User: The target is dipicolinate synthase subunit B from Eubacteriales.

Target sequence: MAVKSSLRVHLPVLLTIATNDALAASAQNIGRLLNVKNVFFTPFRQDNHEKKPASLVADFTLLPKAVEAALEGRQLQPVLLAPAKRTGA

Starting binder: SSSKKEFILIVEFPYKKKNINEEEVKKIVERIESKIKKIVKDVEVELIKFSPKYGIFAIKITLDRELSYEEYEKIAEILKEEQKELEQ

Predicted complex (target, then binder):
């Protein structure tokens, strides 16, 4: 619902997602939002594809660039990033 | 509309603490807003989703002016640090 008011006035909305069911229970909502004209996403990745395969987390270091792109009406690409490479504890 | 809303940032925060109540979430949101307001005074931060069944809450950050790249970086760092704390 928050996205609806921005579409009325043509302001961009940037979504920075971080959810463990993005590719499961939330997948239909995310897919629909990916196709909304003034809605953009901070690029995201599977943060742990082996242990949390449905989880997507936006890369917050890309937030400033994603904002600049969204303000110009563009989706920063690639929106789907390579899985996280961190290993360890 | 004559109300200027230059940009809207919506951020979802998963959390691990079970049985968190809405008042605890509101305090977290107030903390986040306080930190962001040290960077941008004219920001509006609003709790827009609290889903204890799924362990998620979301905030809407409304900016009414253009921010510099550095200001966006500082906000991103705040949000990343808060996300990390909530996942513990």
């Amino acid at each position: 619902m928050a996205v609806k008011s921005s579409l009325r006035v043509h302001l961009p909305v940037l979504l920075t997602i971080a959810t463990n069911d993005a590719l499961a229970a939330s997948a239909q909502n995310i897919g629909r939002l990916l196709n909304v004209k003034n809605v953009f996403f901070t690029p995201f990745r599977q943060d742990n594809h082996e242990k949390k395969p449905a989880s997507l987390v936006a890369d917050f270091t890309l937030l400033p660039k994603a904002v600049e792109a969204a303000l110009e009406g563009r989706q920063l690409q690639p929106v789907l990033l390579a899985p996280a490479k961190r290993t360890g504890a | 509309s004559s109300s200027k809303k230059e940009f809207i940032l919506i951020v979802e925060f998963p959390y691990k603490k079970k049985n968190i109540n809405e008042e605890e979430v509101k305090k977290i949101v107030e903390r986040i807003e306080s930190k962001i307001k040290k960077i941008v005074k004219d920001v509006e931060v609003e709790l827009i989703k609290f889903s204890p069944k799924y362990g998620i809450f979301a905030i809407k950050i409304t900016l009414d002016r253009e921010l510099s790249y550095e200001e966006y970086e500082k906000i991103a760092e705040i949000l990343k640090e808060e996300q990390k704390e909530l996942e513990q």

Every structure and binding effect discussed here is predicted by computation, not measured.

The first round swaps I56T in the binder's third strand, where isoleucine has no steady target contact. What happens?

Reply: Predicted affinity rises, and I56T enters the parent sequence. T56 grazes target A18, and binder Y69 gains contact with target K65. A smaller, more polar residue may suit this edge of the interface.

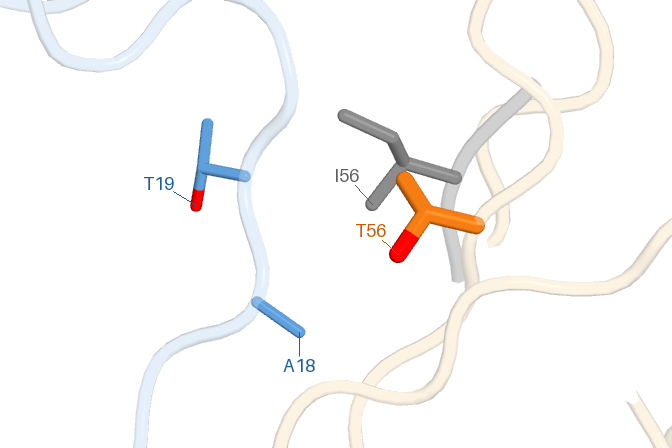
Binder swap I56T beside target A18 and T19, with the old side chain gray, the new one orange and target residues blue. Each close-up shows one of several predicted models, with close polar atoms joined by dashes; the text counts only contacts that most of the models share.

User: Next come E12I and L79W together. In the binder's first strand, E12 hydrogen-bonds to the backbone of target T16 and A18 and touches I17 and A18. L79, in its second helix, rests on target F60.

Reply: The pair is a far poorer predicted binder and is dropped. No reliable bound arrangement emerges, and neither swap can be blamed individually.

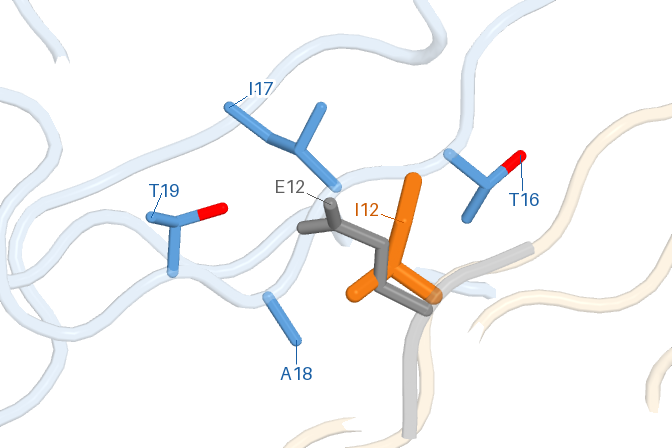
E12I, overlaid on the earlier design's pose, near target T16 to T19.

User: What about Y72L? This tyrosine in the binder's second helix lies against target P64 and V67.

Reply: It outperforms the parent sequence in silico and is kept. Leucine touches the same residues, so a compact aliphatic group probably fits this nonpolar patch better than a phenol ring.

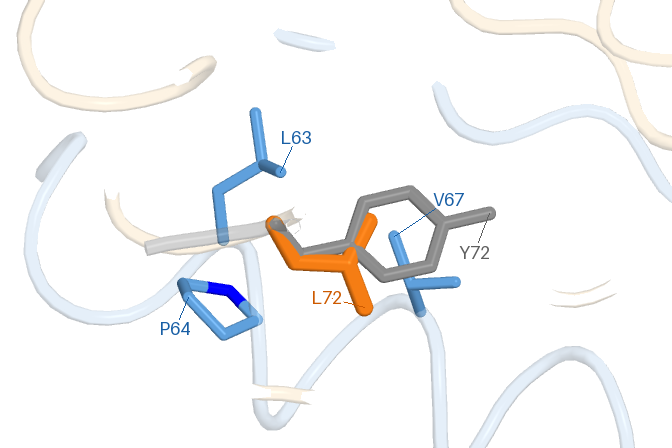
Y72L with target L63, P64 and V67.

User: R65K changes a binder loop residue with no consistent target contact. Does that matter?

Reply: Predicted affinity is about level, so R65 stays. Lysine reaches target L71 and binder L9 meets target L63, while binder E6 loses target L11. The charge is conserved, and these shifts may cancel.

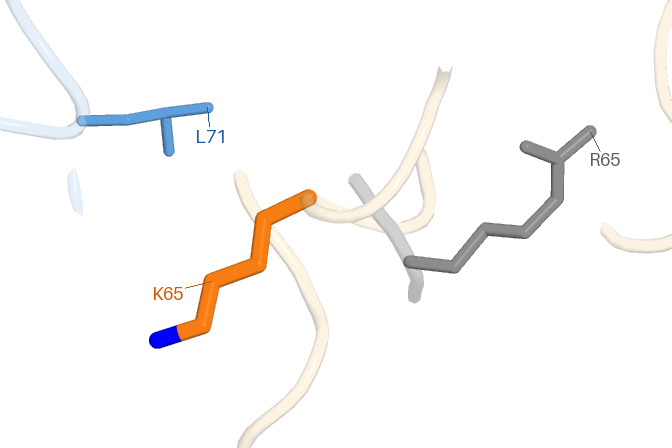
R65K near target L71.

User: And I8F, in the binder's first strand? I8 touches target L11 and V13, and its backbone pairs with target P12 and L14.

Reply: This is expected to be a weaker binder, and I8 remains. The contacts are unchanged and offer no explanation, though isoleucine's branched shape may suit the strand better.

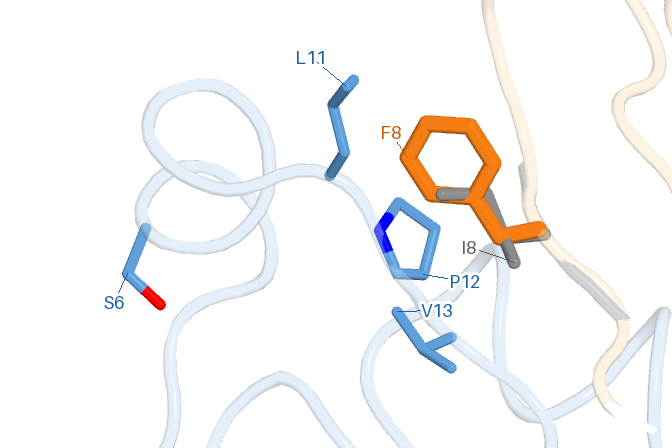
I8F among target S6, L11, P12 and V13.

User: K60P sits in the binder's third strand, where lysine brushes target S5 and S6. How does it fare?

Reply: It is a predicted loss and is set aside. Those light contacts vanish, although binder L9 gains target L63. Proline lacks a backbone NH, so it may disturb the binder's own sheet.

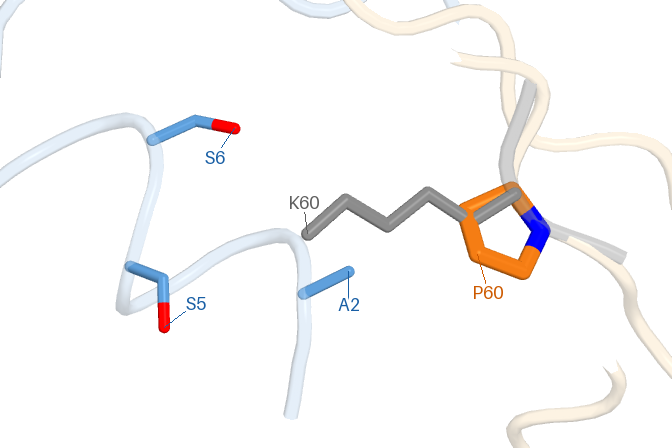
K60P near target A2, S5 and S6.

User: What does L9T do? Binder L9, in the first strand, nestles against target L14.

Reply: Predicted affinity falls steeply, so leucine stays. Threonine hydrogen-bonds to the backbone of target L14 but gives up the packing, suggesting that nonpolar bulk matters more here.

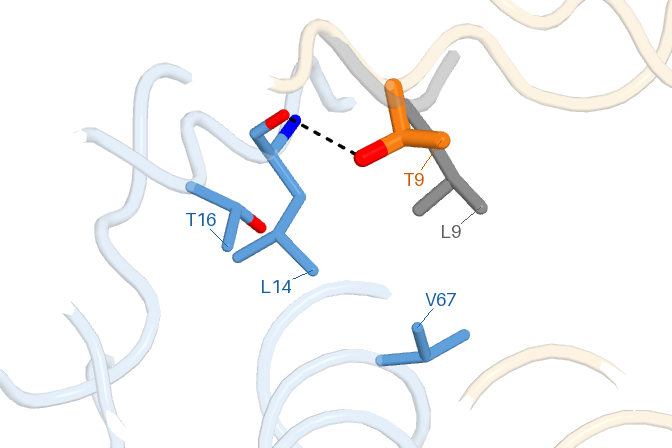
L9T with target L14, T16 and V67.

User: On the same binder strand, F7 covers target V67 and L71. What about F7R?

Reply: It underperforms badly in silico and is discarded. Arginine keeps only target L71, and binder I8 loses both target L11 and its backbone bond to target P12. Charge on this hydrophobic patch probably loosens the end of the strand pairing.

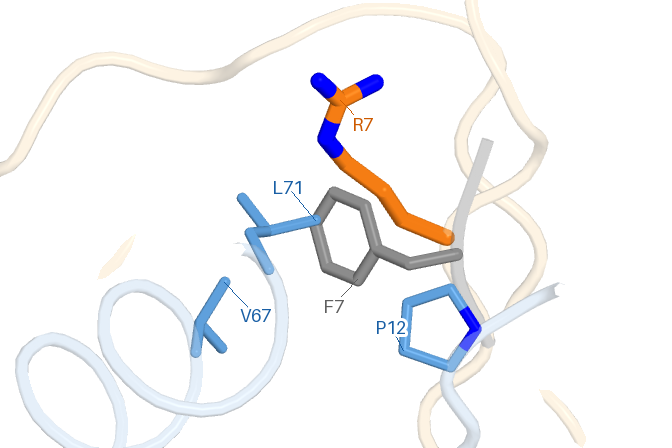
F7R beside target P12, V67 and L71.

User: Now E12L alone. In the parent sequence, binder E12 pairs with the backbone of target T16 and touches I17.

Reply: The predicted loss is large, and E12 stays. The complex has no dependable pose, so a greasy replacement here can be disruptive without any swap at binder position 79.

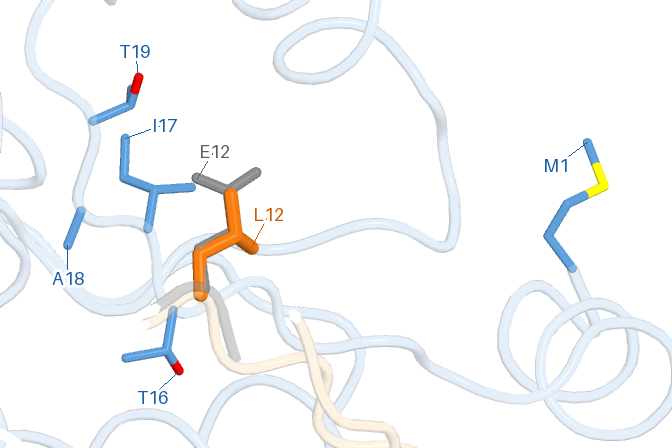
E12L near target M1 and T16 to T19.

User: E12G removes that same side chain from beside target I17. What follows?

Reply: It is a much poorer predicted binder and is not kept. The backbone bond to target T16 survives, but the I17 contact goes. That bond alone seems insufficient, and glycine may also make the strand too flexible.

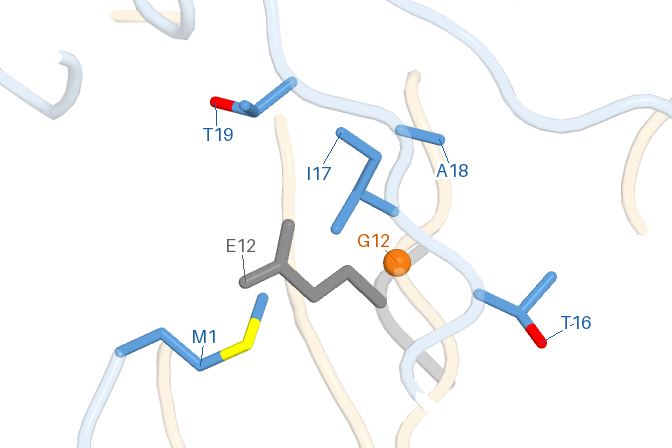
E12G near target M1 and T16 to T19.

User: And E12Q, which puts an amide in place of the acid beside target T16 and I17?

Reply: Predicted affinity falls, less sharply, and glutamate remains. Glutamine keeps both contacts and adds packing and a hydrogen bond to target A18, while binder L9 gains target L63. The contacts do not explain the loss; the negative charge itself may matter.

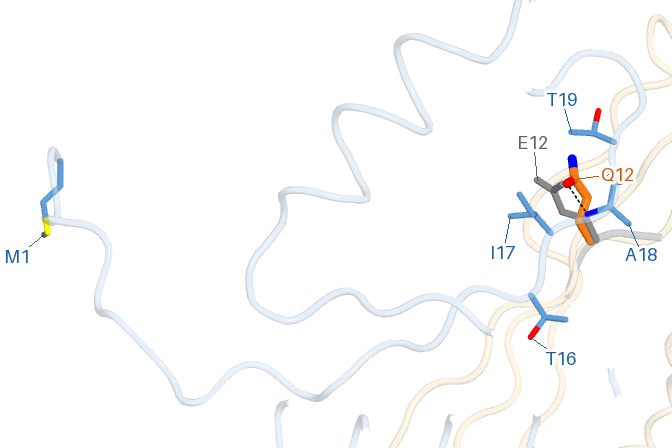
E12Q near target M1 and T16 to T19.

User: The next round combines P14I and K80E. P14, in the binder's first strand, touches target A18, and K80, in its second helix, touches target F60.

Reply: Together they give a predicted gain, and both are carried forward. Each keeps its partner. Removing proline could relax the strand, or the charge reversal could help, but their effects cannot be separated.

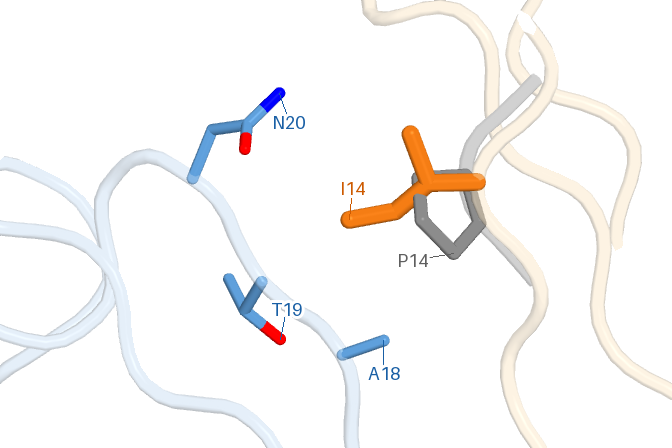
P14I beside target A18, T19 and N20.

User: What about E12Y? Binder E12 now touches target I17 and A18 and hydrogen-bonds to target T16, A18 and T19.

Reply: It underperforms in silico, leaving the parent sequence unchanged. Tyrosine retains the packing and the T16 bond, and binder Y54 gains target A25, but the bonds to target A18 and T19 disappear. Glutamate's combination of reach, polarity and charge seems hard to replace.

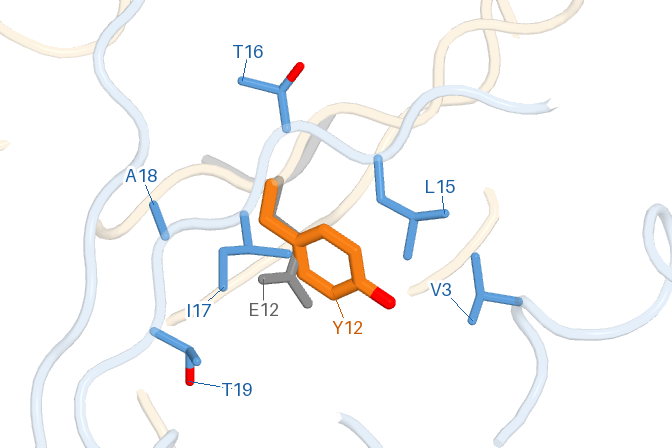
E12Y with target V3 and L15 to T19.

User: Y15Q alters a residue in the binder's first strand that has no stable target contact. Any effect?

Reply: Predicted binding is essentially unchanged, so Y15 stays. Binder F7 picks up target P12, but glutamine also makes no steady contact, which probably explains the tolerance.

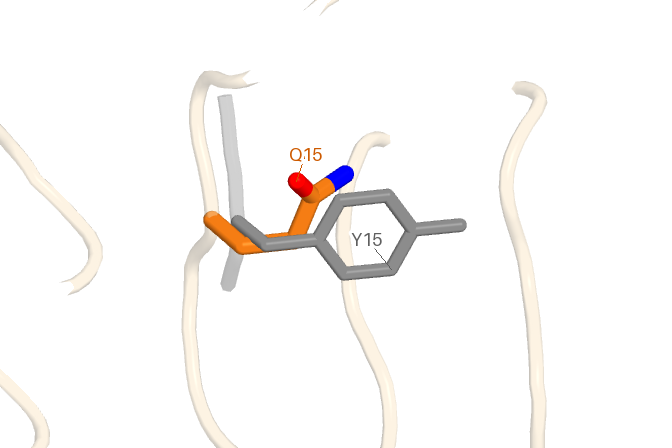
Y15Q, with no target residue close enough to draw.

User: Then F13Y and I14G, both in that binder strand. F13 has no lasting target contact, and I14 leans on target A18.

Reply: This is expected to be a stronger binder, and both swaps join the parent sequence. Y13 skims target A18 and T19, while binder G14 and E12 form backbone bonds with A18. E12 trades its hydrogen bond to target T19 for packing and loses target I17. Binder Y54 gains target A25, and binder V11 leaves target F60. Longer strand pairing is a plausible cause, though neither swap is isolated.

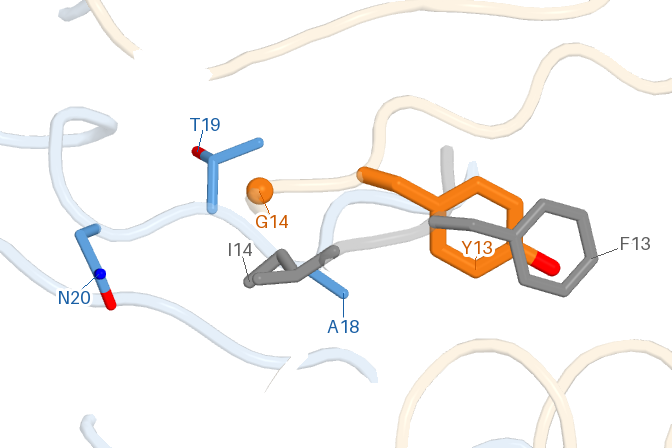
I14G and F13Y beside target A18, T19 and N20.

User: How about Y54V with L72E? Binder loop residue Y54 touches target A25, and binder L72 sits on target P64 and V67.

Reply: Predicted affinity drops, and neither is kept. V54 contacts target D21 instead. E72 keeps its partners but brings negative charge close to target E68. Repulsion may contribute, as may losing the tyrosine contact.

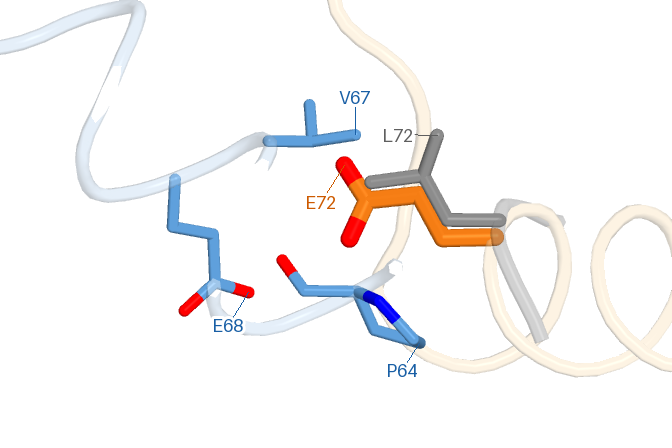
L72E with target P64, V67 and E68.

User: What does F7L do, given that binder F7 lies over target V67 and L71?

Reply: It performs about equally in silico, so F7 remains. Leucine holds both contacts and adds target P12. Binder L9 gains target L63, while binder E66 loses target L71. Set beside F7R, this suggests that hydrophobicity matters more than aromaticity.

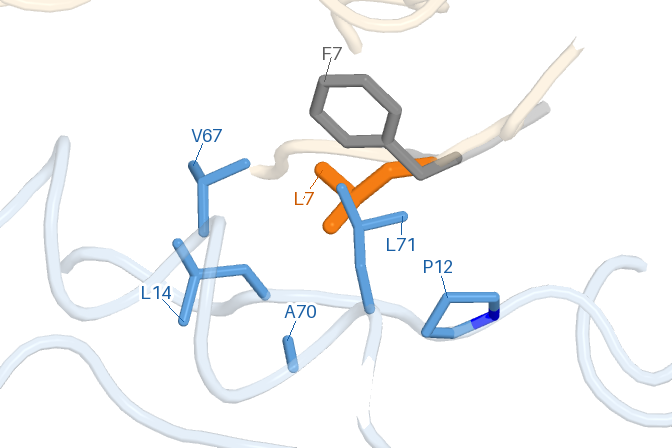
F7L among target P12, L14, V67, A70 and L71.

User: And E87Q? In the binder's second helix, E87 forms a salt bridge with target K52.

Reply: There is no clear predicted change, and E87 stays. Glutamine only grazes target K52, so this salt bridge near the binder's tip probably contributes little.

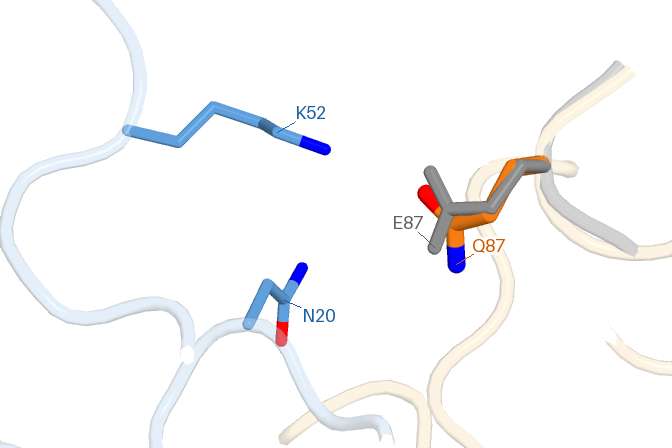
E87Q near target N20 and K52.

User: Which design is best overall, and what does this target want?

Reply: The best carries F13Y, P14G (by way of isoleucine), I56T, Y72L and K80E. It is a far better predicted binder than the start, with a confidently modelled interface.

Final binder: SSSKKEFILIVEYGYKKKNINEEEVKKIVERIESKIKKIVKDVEVELIKFSPKYGTFAIKITLDRELSYEELEKIAEILEEEQKELEQ

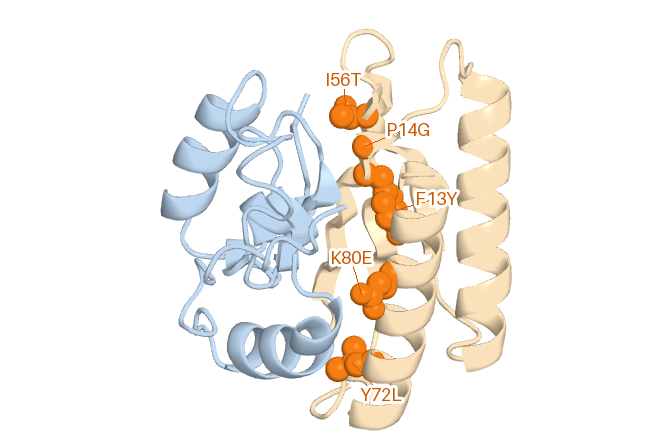
The final complex, with the target pale blue, the binder pale orange and side chains that differ from the start as orange spheres.

The predictions favor a binder strand whose positions 8, 10, 12 and 14 pair with the target backbone from P12 to A18. Along it, they favor F or L at binder position 7 over target V67 and L71, isoleucine at 8, leucine at 9 against target L14, and glutamate at 12. Binder Y13 and G14 are favored as a pair, and threonine is preferred to isoleucine at 56, near target A18 and T19.

The binder's second helix supplies the other main surface. There the predictions prefer leucine at 72 on target P64 and V67, while binder A76 meets target L63 and binder L79, E80 and Q83 lie against target F60.

They disfavor arginine at binder position 7, phenylalanine at 8, threonine at 9, proline at 60, every tested replacement of E12 and, less certainly, an acid at 72 next to target E68.